Q: The target is a PqqD family protein from Pseudazoarcus pumilus: MSSSGSNRGIAYVFRPDVVATLVEDGAVLLDLDSKYFYSANQGAWQVLMPFETGATFGQIREHCRLLGADEADLVAVDGICEQLLADTLIEPIEGDCPPLSVEGGDWAFPTFEKHREPLQKIMASAFDPSIPLAE

The starting nanobody, numbered sequentially like the target, is: QVQLVESGGGLVQPGGSLRLSCAASRSLDLIVLSGWYRQAPGKERESVASHRLAEDDEYADSVKGRFTISRDNAKNTVYLQMNSLKPEDTAVYYCTTLNLLSRERSWGQGTQVTVSS

A model of the two together, with the target as the first chain:
């Protein structure tokens, strides 16, 4: 559908409630609305990062290909983009996006995992006011 | 592991105000729960206030309407604004946080609040 490098496809951006935090080997995405969070390795971060300012899926695929993604990697890239839509983590924006900046770095097979339990269950199980403080 | 340092405690008259600060050694971006506990002499520690990411703050009934928890991510600091202080609020106040990734809870050393004439 969209051609590689084209700015004319549907462009998407993270919803304002989606916050990305970089970690040593990738990123954590937190959806403040649904309370679910996701782990992304460095390869998946290459798919995700352009959505901070806006990108088309075609731009994402070409970006990953230029970094070294092969056909199996690009299937995974497409799957991540589909998951972003299915979980409403990205939303469309109007107008064409500028070309993505090319970033240096080694490519890795992208892994993007939604954690099974939402944030509020984690906070509830870890915060028990009846437990005495240590020391 | 986040290191927490409380400050802002002291001696205050009934009806007065204090603002406690809890400086975190790392960014609060992955801190999804922040809270204040207090412990009076001879009593068990009790929860005072909690800030849970993307949810309403919670307060002990005894402090509702008088205390307000907040945080400033640019300063990596959690606050407890304490107004209309009563002698019953006299305690050591401890800051606590929960990191999303490590699931570990961190605690500060405590700061003394004394409400007395």
């Amino acid at each position: 559908m969209s051609s590689s490098g084209s700015n004319r496809g549907i462009a998407y951006v993270f919803r304002p409630d989606v916050v990305a935090t970089l970690v040593e080997d990738g990123a954590v995405l937190l959806d403040l609305d649904s309370k679910y969070f996701y782990s992304a390795n460095q390869g998946a971060w290459q798919v995700l990062m352009p959505f901070e300012t806006g990108a088309t899926f075609g731009q994402i695929r070409e970006h990953c290909r230029l970094l070294g993604a092969d056909e199996a990697d690009l299937v995974a890239v497409d799957g991540i983009c589909e998951q972003l839509l299915a979980d409403t983590l990205i939303e469309p924006i109007e107008g064409d996006c500028p070309p993505l900046s090319v970033e240096g770095g080694d490519w890795a097979f992208p892994t993007f995992e939604k954690h099974r339990e939402p944030l509020q269950k984690i906070m509830a199980s870890a915060f028990d006011p009846s437990i005495p403080l240590a020391e | 592991q986040v290191q927490l340092v409380e400050s802002g405690g002291g001696l205050v008259q009934p009806g007065g105000s204090l603002r406690l600060s809890c400086a975190a050694s790392r960014s609060l971006d992955l801190i999804v729960l922040s809270g204040w506990y207090r412990q009076a002499p001879g009593k068990e520690r009790e929860s005072v206030a909690s800030h849970r990411l993307a949810e309403d703050d919670e307060y002990a009934d005894s402090v509702k309407g008088r205390f307000t928890i907040s945080r400033d991510n640019a300063k990596n600091t959690v606050y407890l604004q304490m107004n209309s202080l009563k002698p019953e609020d006299t305690a050591v106040y401890y800051c606590t946080t929960l990191n999303l990734l490590s699931r570990e809870r961190s605690w500060g050393q405590g700061t003394q609040v004394t409400v007395s004439s």

A: Every structure and outcome here is a computed prediction, not a laboratory measurement.

Q: What does L98->P in the binder's CDR3 do?

A: Predicted binding is weaker than for the start. Neither has a reliable placement on the target, so contacts cannot explain the difference.

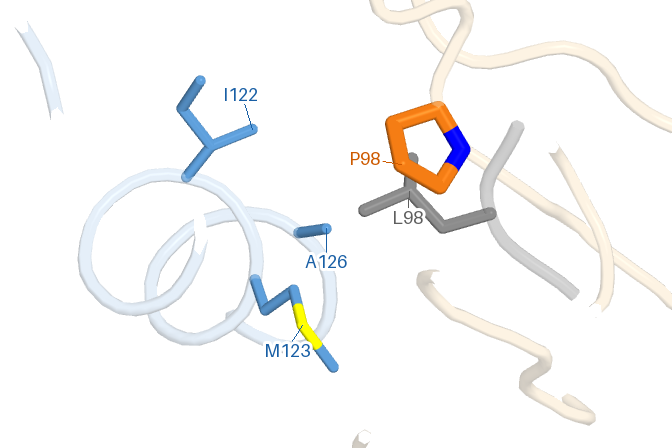
L98->P near target I122, M123 and A126, with the old side chain gray, the new one orange and target residues blue. Here and below, any dashes link polar atoms that lie close in one sampled model; the discussion ignores those that don't recur across predictions.

Q: And L33->M + R52->G, in CDR1 and CDR2?

A: This mutant is inferior to the start by the score. Its placement is also uncertain, and the two swaps cannot be separated.

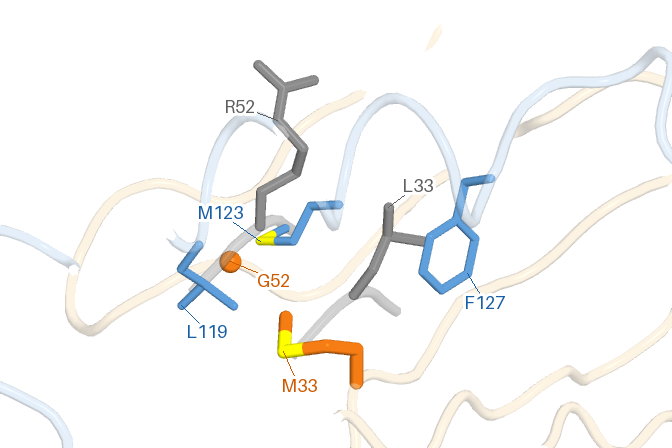
L33->M + R52->G with target L119, M123 and F127.

Q: How about L30->V + T96->L, in CDR1 and CDR3?

A: It is expected to be a weaker binder, again with no dependable structure to show why. The start remains the current lead.

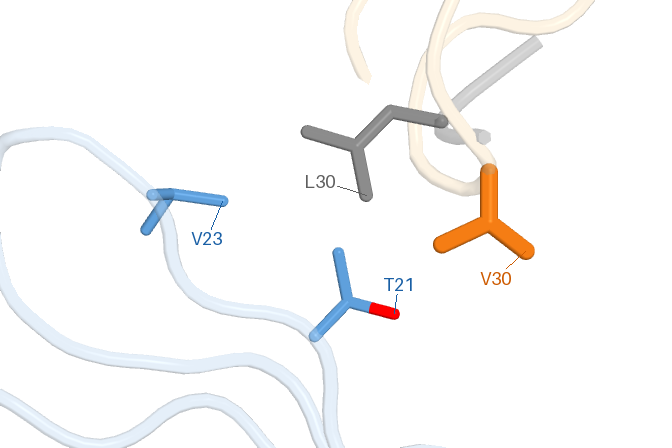
L30->V with target T21 and V23.

Q: What about L98->F + N99->H in CDR3?

A: Predicted binding is stronger, and this becomes the current lead. The binder now settles into place, with F98 against target I122 and A126, while H99 makes no consistent contact. An aromatic ring on that nonpolar helix surface is a plausible cause, though neither swap appears alone.

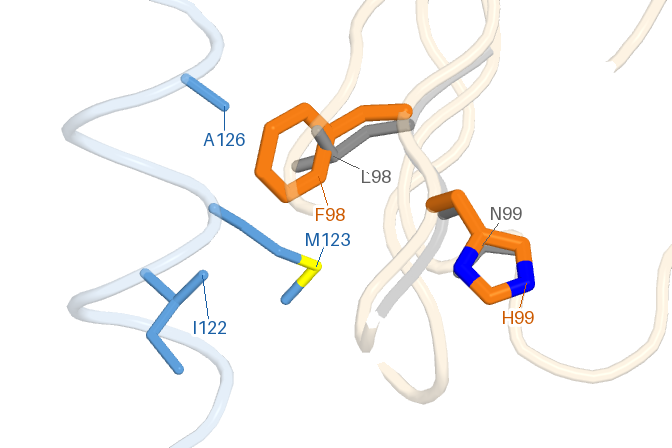
L98->F + N99->H with target I122, M123 and A126.

Q: What happens with L101->A in CDR3?

A: The mutant is inferior to the current lead by the score. L101 rests on target V28, and with alanine the placement becomes uncertain. A methyl group is probably too short to maintain that hydrophobic contact.

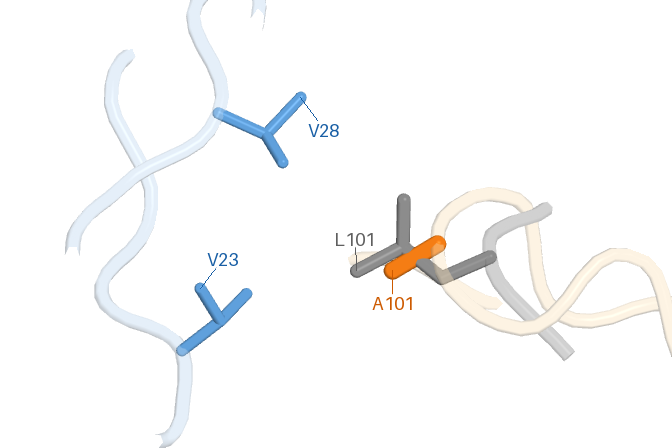
L101->A with target V23 and V28.

Q: And G35->Q + E58->L, in CDR1 and CDR2?

A: This is expected to be a much stronger binder, and both swaps join the current lead. G35 has no lasting contact, whereas Q35 hydrogen-bonds to the backbone of target F127. E58 only grazes F127, but L58 packs against it, a more natural partner for an aromatic ring than a carboxylate is. Binder R105 and W107 also gain target P129, and F98 takes over target L133 from W107. Either swap, or both, could drive the gain.

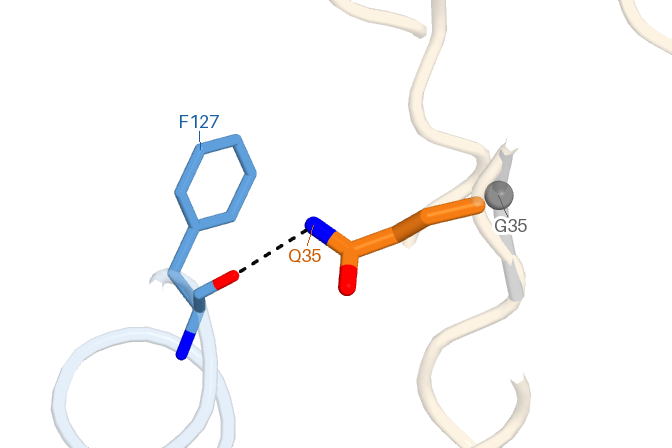
G35->Q with target F127.

Q: What comes of A54->I + R105->Q, in CDR2 and CDR3?

A: Predicted binding is much weaker. I54 keeps alanine's contacts with target L32 and K35 and adds L119 and M123. But R105 hydrogen-bonds to target A126's backbone and lies against P129, while Q105 merely brushes A126. The binder also loses Q35's hydrogen bond, R52's contact with target M123 and F98's with L133. Crowding at 54 or the lost arginine could be responsible.

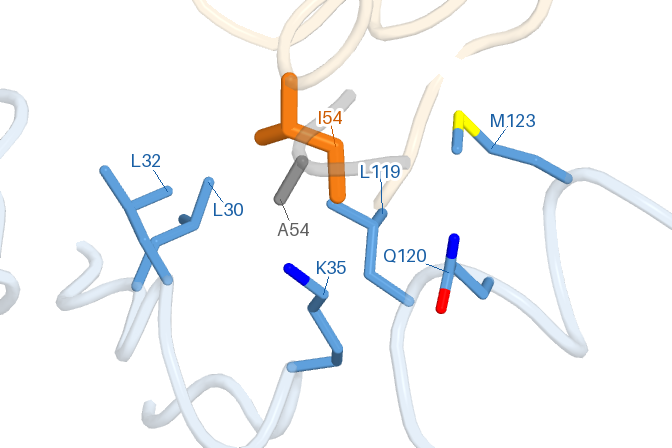
A54->I with target L30, L32, K35, L119, Q120 and M123.

Q: And L100->I + R105->W in CDR3?

A: By the score, it is far inferior. I100 touches target F37, L119 and I122, just as leucine does. W105 lies against target A126 and I131, without arginine's hydrogen bond or P129 contact. Nearby contacts reshuffle: binder Y37 gains a hydrogen bond to target D128's backbone, but Q35 loses its own. Suspicion falls on position 105, though it is not isolated.

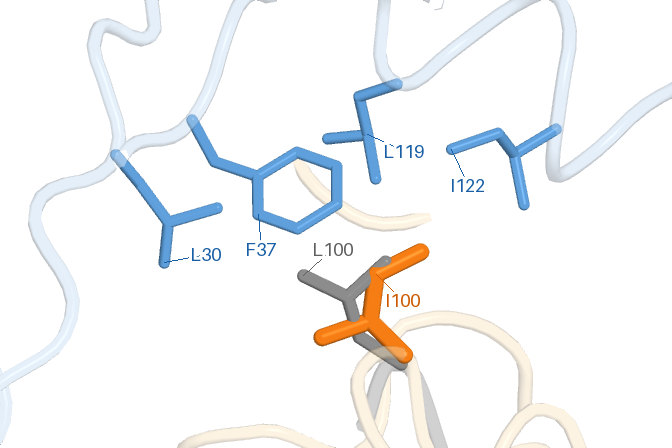
L100->I with target L30, F37, L119 and I122.

Q: How does V32->L + L100->P, in CDR1 and CDR3, fare?

A: A much weaker binder is expected. In the current lead, V32 touches target M123 and L100 sits among target F37, L119 and I122; the mutant has no trustworthy placement. Proline shortens the side chain and constrains the loop, which may explain this, but the other swap could contribute.

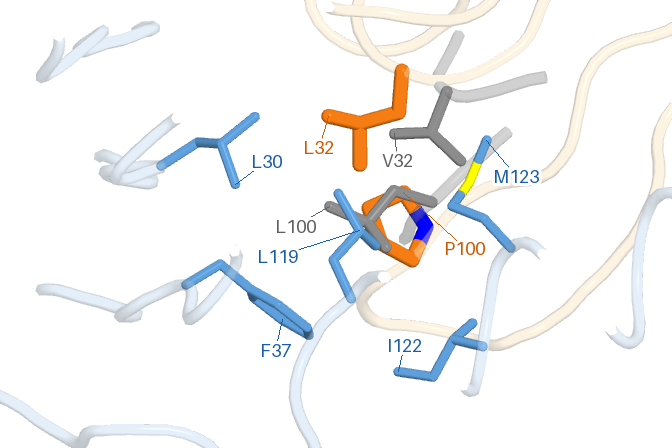
V32->L + L100->P with target L30, F37, L119, I122 and M123.

Q: What about V32->I alone?

A: It is superior by the score and becomes the current lead. Valine reaches only target M123, while isoleucine also reaches L119 and I122. The extra carbon seems to fill space along the hydrophobic helix face while keeping valine's branching next to the backbone.

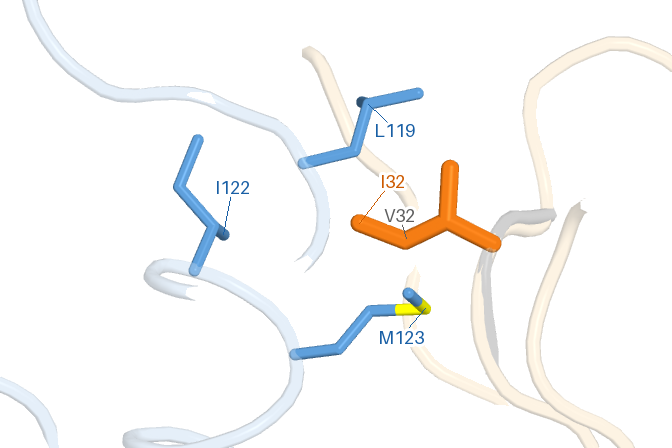
V32->I with target L119, I122 and M123.

Q: And L30->Y in CDR1?

A: Predicted binding becomes much weaker. Binder L30 nestles against target T21 and V28, and with tyrosine the model cannot place the binder confidently. The larger ring with its hydroxyl may not fit against these strand residues.

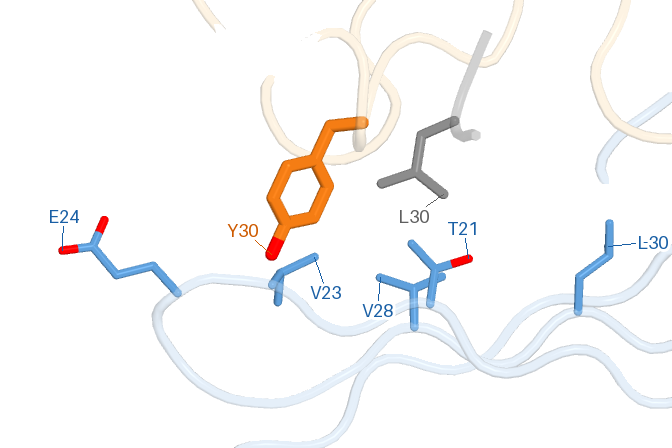
L30->Y with target T21, V23, E24, V28 and L30.

Q: What does L53->F do in CDR2?

A: The mutant is far inferior by the score. Leucine touches target L32, and phenylalanine adds target L30 and L119. However, binder I32 loses target I122, and Q35's hydrogen bond disappears. The ring may win local contacts by nudging the rest of the interface out of position.

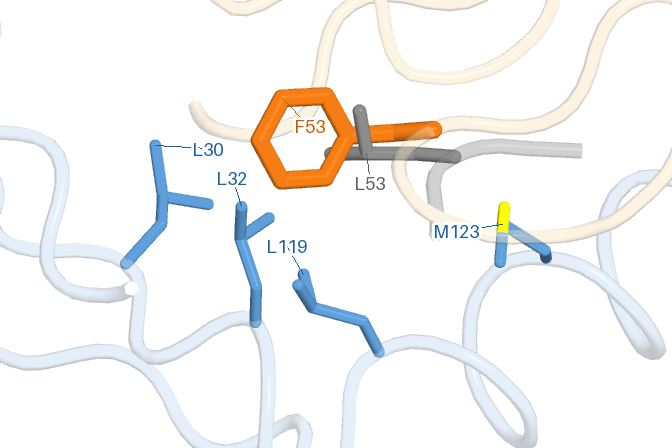
L53->F with target L30, L32, L119 and M123.

Q: And L53->N?

A: This is also expected to be a much weaker binder. Asparagine gives up target L32 and only skims target L30, L119 and M123. Binder Q35 touches F127 without its hydrogen bond, and R105 and W107 leave target P129. Taken with phenylalanine, this suggests the site needs both leucine's size and its nonpolar character.

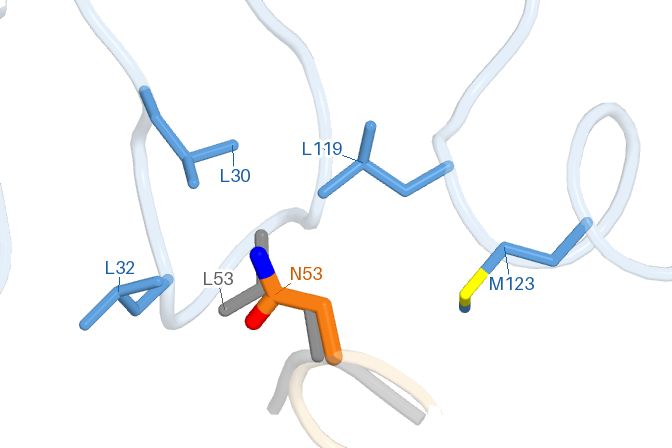
L53->N with target L30, L32, L119 and M123.

Q: How about S50->Y + E55->D in CDR2?

A: Predicted binding is far weaker. Y50 keeps serine's contact with target F127 and adds L133, while the shorter D55 loses glutamate's contact with target K35. The binder shifts, losing Q35's hydrogen bond and the contacts of Y37 and R105 with target P129. Tyrosine's bulk or aspartate's shorter reach could be the cause.

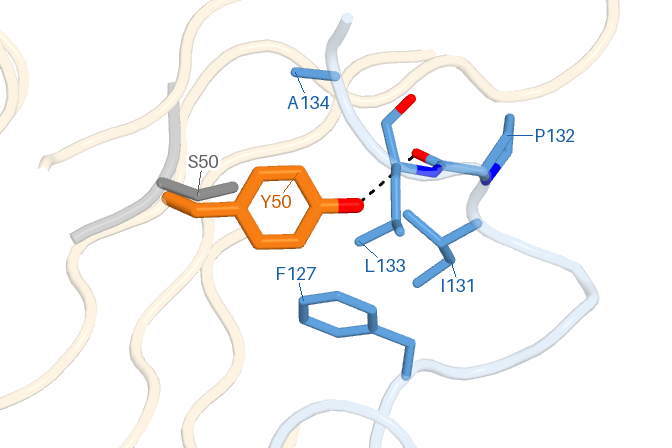
S50->Y with target F127, I131, P132, L133 and A134.

Q: What happens with L100->N in CDR3?

A: It is expected to be a much weaker binder. Leucine lies against target F37 and L119, and with asparagine no reliable placement remains. A polar amide is probably a poor match for that hydrophobic patch.

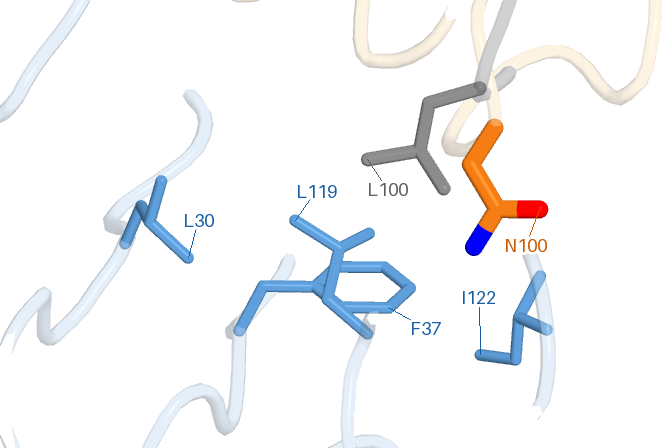
L100->N with target L30, F37, L119 and I122.

Q: Which design is best overall?

A: The one carrying V32->I + G35->Q + E58->L + L98->F + N99->H. It is far superior to the start by the score, and its interface is confidently predicted: QVQLVESGGGLVQPGGSLRLSCAASRSLDLIILSQWYRQAPGKERESVASHRLAEDDLYADSVKGRFTISRDNAKNTVYLQMNSLKPEDTAVYYCTTFHLLSRERSWGQGTQVTVSS

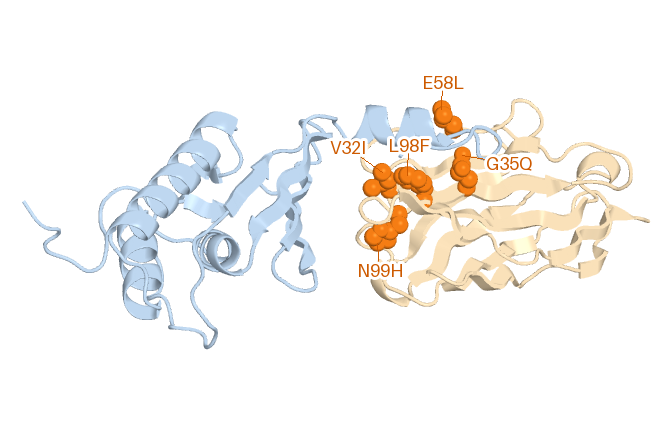
The final complex, with the target pale blue, the binder pale orange and side chains that differ from the start as orange spheres.

Q: What does this target want from a binder?

A: The predictions favor well-fitted hydrophobic side chains. Binder I32, F98 and L100 cover the target's helical L119, I122, M123 and A126, with L100 also reaching F37. Binder L33 and L58 meet target F127. Leucines at binder 30 and 101 suit target V28, and one at 53 suits target L32.

They also favor two hydrogen bonds to the target's backbone, from Q35 to F127 and from R105 to A126, with binder Y37, R105 and W107 around target P129.

They disfavor aromatic rings at binder 30 and 53, asparagine at 53 and 100, and alanine at 101. Keeping S50, A54, E55 and R105 looks prudent, although their replacements appear only in pairs. Extra contacts are no guarantee: several mutants add some, lose Q35's hydrogen bond and are predicted to bind much more weakly.